# Tuning a minibinder against bacterial arsenate reductase

The starting design is an 86-residue minibinder modelled against a bacterial glutaredoxin-dependent arsenate reductase.

Target sequence: MSLLNENKIHYTVIEYLKNPLSFNDVLLLSKKLSLDPREFVRKNEKDFKENNLELMIEDKNKMAQSISKFPKIMERPILVKGDKAIIGRPPENILKLVQK

Starting design: SDEDEELIVYIGSERFRKSPSEVLAEAIYGNPELSESEKRRLYREGERRAREGDPDVLFILEIIEETDDPEDRKGYIRVLVALLNQ

Co-folded model of the target and the binder:
Amino acid sequence: MSLLNENKIHYTVIEYLKNPLSFNDVLLLSKKLSLDPREFVRKNEKDFKENNLELMIEDKNKMAQSISKFPKIMERPILVKGDKAIIGRPPENILKLVQK
Amino acid sequence: SDEDEELIVYIGSERFRKSPSEVLAEAIYGNPELSESEKRRLYREGERRAREGDPDVLFILEIIEETDDPEDRKGYIRVLVALLNQ
């Protein structure tokens, strides 16, 4: 049944739009995901387009700073456990865990 | 196994969130893939588990609440249905 519940996993929810990630938080998340910041941004977001963030996409530090400054551009949901993280999008990434 | 059993979930919403019951009702009763009897059964089960603090149900309801993309929302609702049928 639920892989998420079977091992008594506790959830902590971070509402990052109310409490934005710092630059260092974004870099740490990037390391846990094993993804560059450009790989977990939502390029169709209003803030991404209106602030010309495409110009910063090749610079990891500038992209991470942009995520901290414009938190709505960050991909969601992101699940972090210890030193690892995964993106829970598309929904199939979570559905497969449930249906195992 | 990992001594840190905690999952940290990043969810973004700028608005006041709907209650778990509101999200559940919209997800279930707004789902054309479900028969009327399935809607009633799944809503009752989802409400019971949410009220009891089932972390899997509460987790997916929060994701559904913040998801605006129609295709992604459908997918997360399917996750919810799969959870409730177990």

The binder's first strand, L7 to I11, forms backbone hydrogen bonds with two target segments, H10 to Y16 and I78 to V80. Its third helix lays F59 and I63 over target Y11, P77, L79 and I94, while its fourth helix reaches the target's surface from G88 to V98.

All structures and binding effects described here are computed predictions, not laboratory measurements. Each step mutates the best binder so far, called the parent, and compares the variant with it.

## 1. Y76L

Binder Y76, in the fourth helix, rests on target P91 and I94 and hydrogen-bonds to the backbone of G88. Y76L is predicted to leave the binder holding the target less tightly. The variant has no reliable pose, but leucine lacks both the hydroxyl and the broad ring, and either loss could matter.

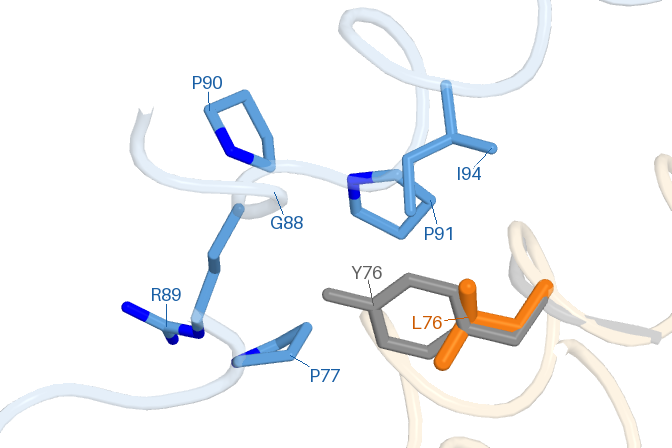
Y76L is laid onto the parent's pose near target G88, P91 and I94, with the old side chain gray, the new one orange and target residues blue. Each close-up shows one of several predicted models, with close polar atoms joined by dashes; only those that persist from model to model count as bonds in the text.

## 2. D72A

On the same helix, D72 touches target P91 and forms a salt bridge with R89. The D72A variant is modelled as a worse binder than the parent. Its placement is uncertain, though removing the arginine's charge partner is a plausible cost.

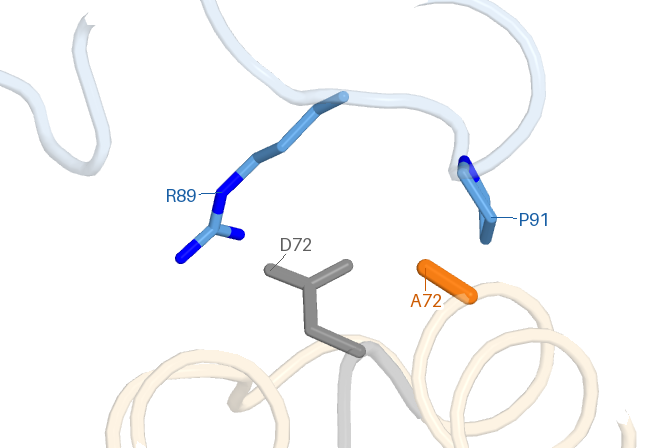
D72A is shown beside target R89 and P91.

## 3. E14D

Binder E14, in a loop, lies against target L17 and pairs with the charge of K72. With E14D, the binder is expected to hold the target about as firmly. The shorter aspartate keeps no lasting contact, suggesting that these interactions add little. The parent stays unchanged.

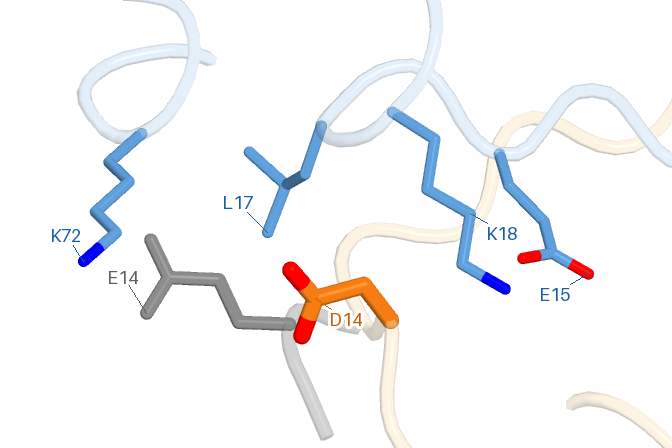
E14D appears with target E15, L17, K18 and K72.

## 4. I11G and G12L

Binder I11 covers target V13 and makes backbone bonds with I14 and Y16, while binder G12 grazes target Y16, L17 and R76. The double variant is predicted to lose affinity. No dependable pose emerges. Lost packing at position 11 or crowding at position 12 could each be responsible.

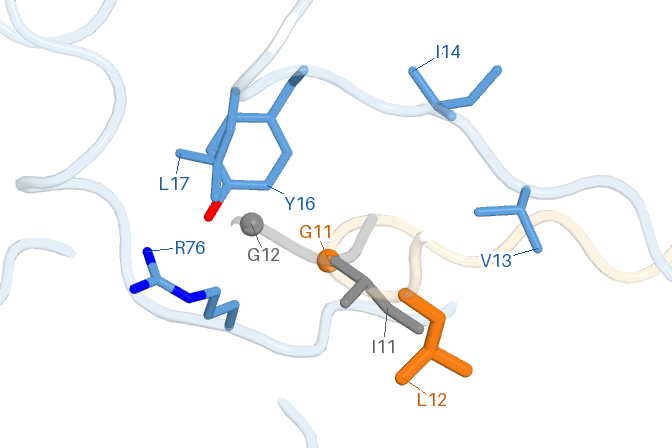
I11G and G12L are shown among target V13, I14, Y16, L17 and R76.

## 5. D2Q and I8M

Binder D2 has no regular partner, whereas I8 touches target I14 and bonds to the backbone of V80. Grafting D2Q and I8M onto the parent leaves its computed grip about unchanged. The pose is unresolved, so this is only tentative evidence of tolerance, and neither mutation is kept.

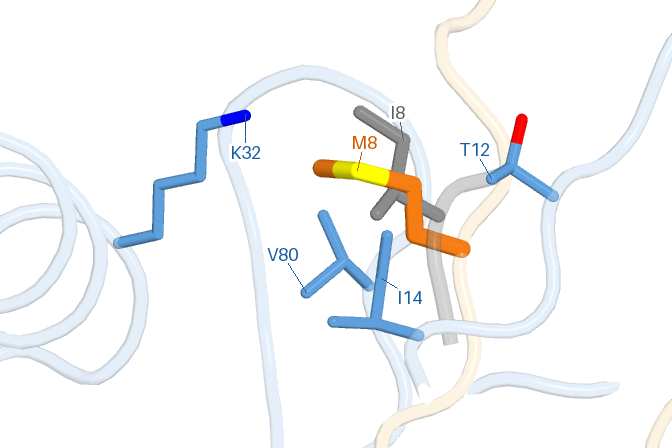
I8M is drawn with target T12, I14, K32 and V80.

## 6. E5A

Binder E5, in the loop before the first strand, only brushes target I9 and H10. For E5A, the predicted call is far better, and the variant becomes the parent.

A5 forms a backbone hydrogen bond with target H10, so alanine may help the strand pairing extend. Binder V9 also gains target Y11, I11 gains target E15, and D54 bonds to target N5. Binder R17 loses its salt bridge, and the fourth helix loses some packing on target L95 and V98.

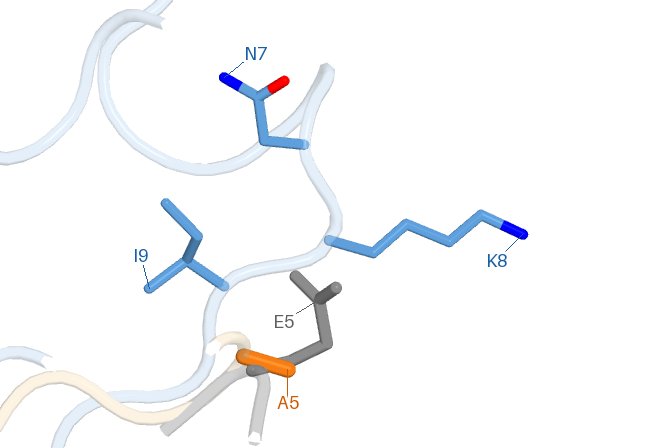
E5A is shown near target N7, K8 and I9.

## 7. D54H

Binder D54 makes its hydrogen bond to target N5 from a loop. In the prediction, D54H leaves the binder attached less tightly. Histidine finds no stable partner, and binder D56 loses target L3, L4 and N5. Although the contacts lost in step 6 return, the small carboxylate seems better suited to this patch.

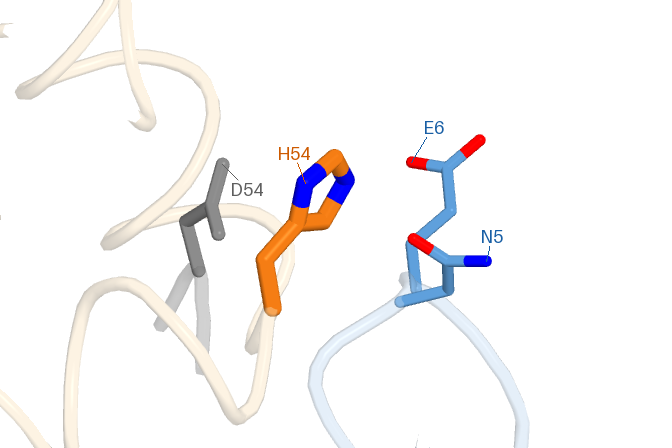
D54H appears beside target N5 and E6.

## 8. L83I

In this parent, L83 of the fourth helix lies against target M1 and L3. The L83I variant is computed to be a far worse binder. No trustworthy pose explains why. Isoleucine branches next to the backbone, which generally suits helices less well and may contribute.

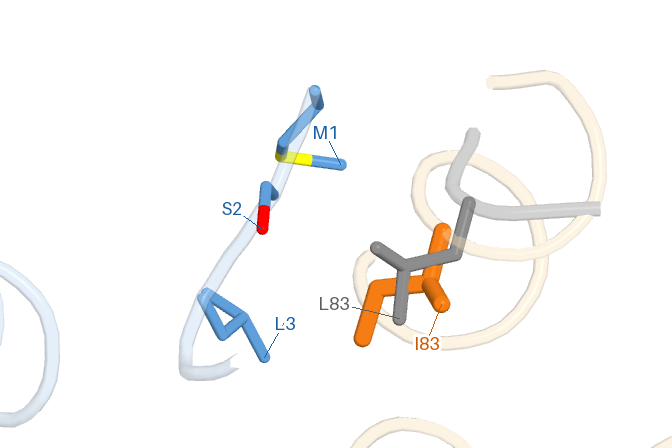
L83I is laid onto the parent's pose beside target M1, S2 and L3.

## 9. I11V

Binder I11 now touches target V13 and E15, alongside its backbone pairing. With I11V, the binder is predicted to hold the target far less firmly. The new contacts are uncertain. Valine suits strands well, so the likelier cause is the packing lost with the shorter side chain.

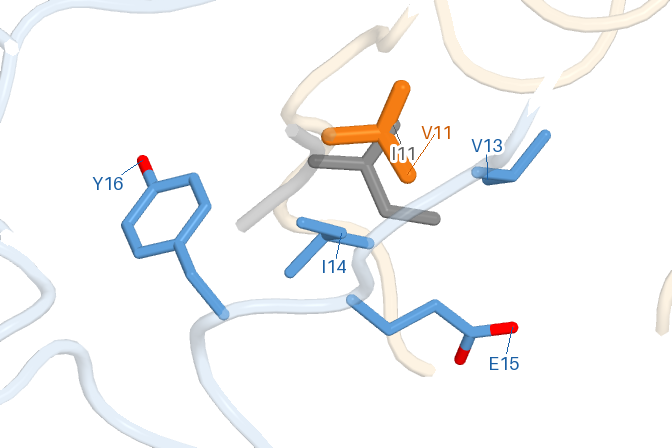
I11V is shown along target V13, I14, E15 and Y16.

## 10. V9L and F59A

Binder V9, on the strand, and F59, on the third helix, share target Y11, and F59 also reaches target L3, L4, L79 and I94. The double variant is expected to gain affinity, and both mutations are carried forward.

The binder shifts: L9 spans target Y11 and L79, while A59 retains only Y11. Binder L7 and D56 engage target K81, although the bonds from A5 to target H10 and D54 to target N5 disappear. Moving bulk from helix to strand may improve the fit, but this step cannot divide the credit.

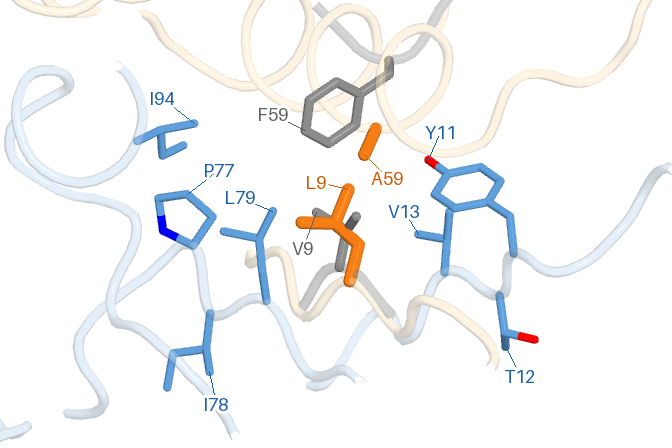
V9L and F59A appear with target Y11, V13, L79 and I94.

## 11. L9I

Binder L9 sits on target Y11 and L79 and pairs with the backbone of T12 and I14. Introducing L9I greatly loosens the modelled grip. Yet isoleucine keeps those partners and adds target V13, so the contacts do not explain the loss. More contacts need not mean a better fit.

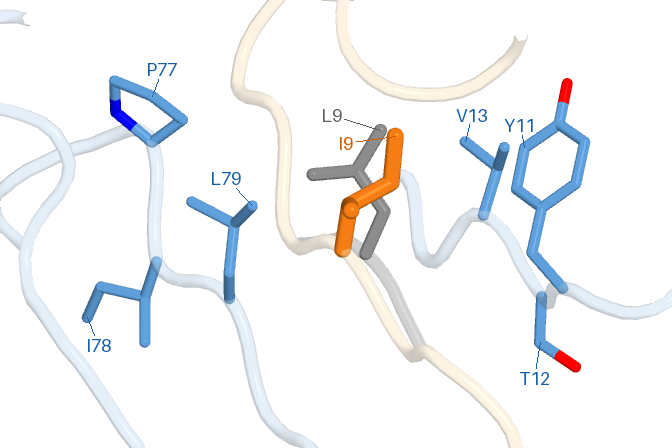
L9I is drawn among target Y11, T12, V13 and L79.

## 12. V79L

Binder V79, in the fourth helix, nestles against target P91, I94 and L95. The computed call on V79L is far worse. The variant cannot be placed with confidence, but leucine may be too long for a space that valine already fills.

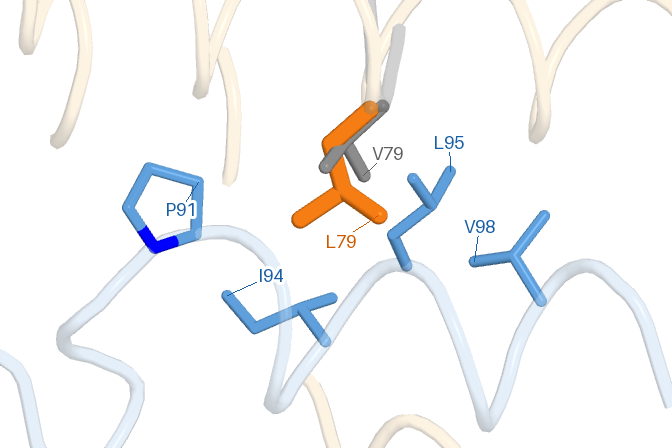
V79L is laid onto the parent's pose near target P91, I94, L95 and V98.

## 13. L9V and I63L

Binder L9 and I63 both touch target L79, with L9 also on Y11 and I63 on P77. Together, L9V and I63L are predicted to leave the binder bound far less tightly.

V9 keeps its backbone bonds but loses its packing, L63 adds target I94, and binder L83 leaves target V98. Valine may underfill the space now that F59 is gone, though I63L could also be responsible.

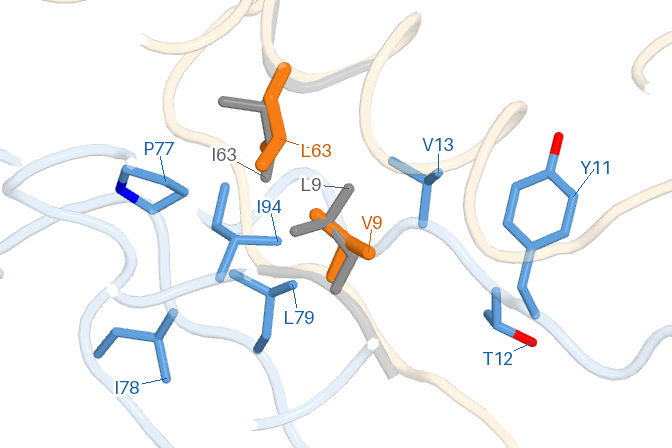
L9V and I63L are shown with target Y11, P77, L79 and I94.

## 14. Y10T

From the strand, binder Y10 reaches target I14, Y16, L21, I78 and V80. The Y10T variant is modelled as a worse binder than the parent. The pose moves, leaving T10 with only backbone bonds, now to target I14 and Y16, and pairing with target H10 and V80 is disrupted. Threonine is probably too small and polar for this hydrophobic patch.

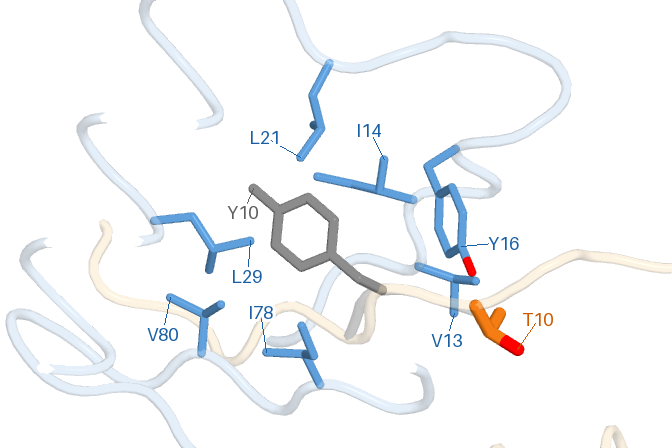
Y10T appears among target I14, Y16, L21, I78 and V80.

## 15. I63Q

Binder I63 covers target P77 and L79 from the third helix. With I63Q, the binder is expected to hold the target far less firmly. There is no reliable pose to inspect, but an amide on this nonpolar surface would probably lack hydrogen-bond partners.

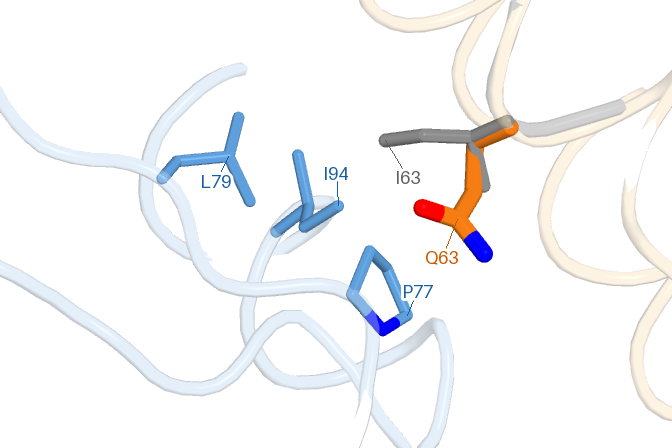
I63Q is laid onto the parent's pose beside target P77, L79 and I94.

## 16. E62K

Next along the helix, binder E62 leans on target V13. The E62K variant is predicted to gain affinity and becomes the parent.

Lysine only skims target Y11 and V13, so the benefit may be indirect. Binder G12 gains backbone bonds with target Y16 and L17, and E14 gains one with target E15. These may outweigh the contacts lost from binder I11 and R17 to target E15, and from E14 to target L17.

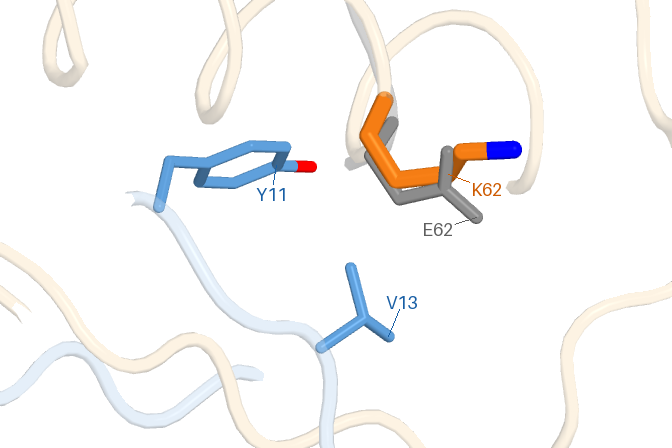
E62K is shown beside target Y11 and V13.

## 17. A59F

Binder A59 touches only target Y11. Grafting phenylalanine back onto the parent sharply loosens its predicted grip. The ring reaches target Y11, V13 and L79, but the binder loses backbone bonds from E6 and L7 to target H10, and from G12 to target Y16. With L9 present, the extra bulk may disturb the strand pairing.

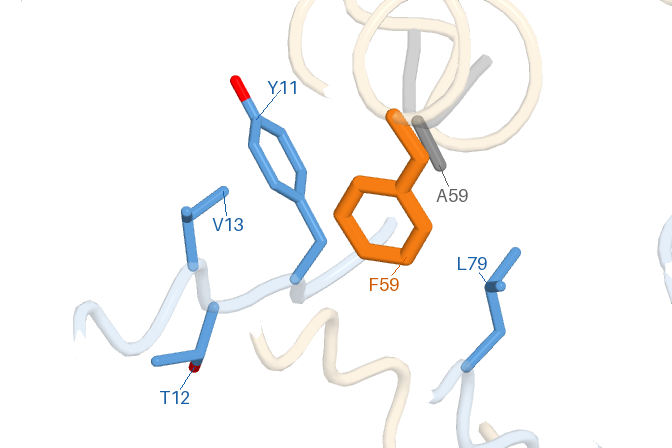
A59F is drawn with target Y11, T12, V13 and L79.

## 18. Y10L

Binder Y10 still occupies the patch formed by target I14, Y16, L21, I78 and V80. For Y10L, the predicted call is no real difference, and tyrosine stays. Leucine touches target I14, L29 and I78 and preserves the backbone bond to I78. Taken with Y10T, this suggests that hydrophobic bulk matters more here than an aromatic ring.

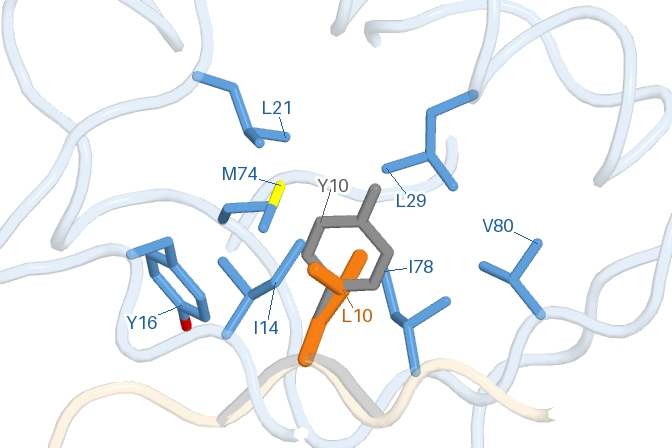
Y10L appears among target I14, Y16, L21, L29, I78 and V80.

## 19. I11K and D56F

Binder I11 rests on target V13 within the paired strand, while D56 forms a salt bridge with target K81 and touches V98. I11K with D56F is expected to leave the binder attached far less tightly.

K11 loses the backbone pairing and merely grazes target E15 and L17, and binder G12 loses its bonds too. F56 trades the salt bridge for packing against target L79, K81 and V98. Either mutation could account for the decline.

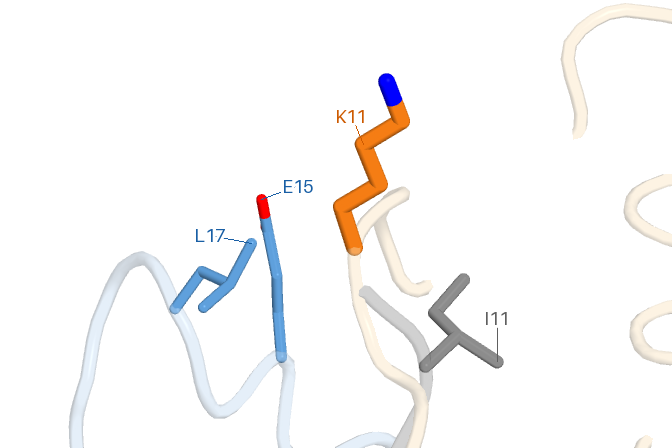
I11K is shown near target E15 and L17, with the parent laid onto the new pose.

## The resulting design

The best design is the variant from step 16, carrying E5A, V9L, F59A and E62K. It is predicted to bind far better than the start, and its interface is modelled with confidence.

Final sequence: SDEDAELILYIGSERFRKSPSEVLAEAIYGNPELSESEKRRLYREGERRAREGDPDVLAILKIIEETDDPEDRKGYIRVLVALLNQ

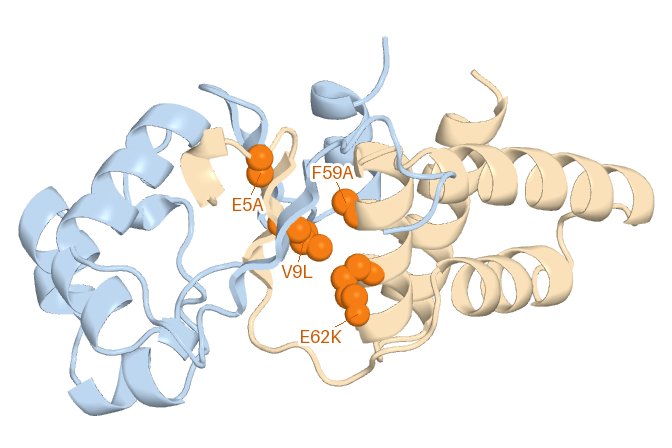
The whole final complex shows the target in pale blue, the binder in pale orange and the side chains that differ from the start as orange spheres.

## What this target wants from a binder

The predictions favor backbone pairing along binder residues 6 to 12, supported by well-fitted hydrophobic side chains: leucine at 9, tyrosine or leucine at 10, and isoleucine at 11. Alanine is preferred to glutamate at 5, just before this stretch.

On the binder's third helix, they favor alanine at 59 alongside L9, lysine over glutamate at 62, and isoleucine at 63 against target P77 and L79. On the fourth, they favor aspartate at 72 opposite target R89, tyrosine at 76 by target G88, and compact valine at 79. Binder D54 and L83 also fare better than their replacements, although both are compared only in an earlier pose.

The predictions argue against shrinking position 11, putting threonine at 10 or glutamine at 63, and adding bulk at 59 or 79. Even exchanging leucine for isoleucine at 9 or 83 is costly in the models, so side-chain shape deserves as much attention as hydrophobicity.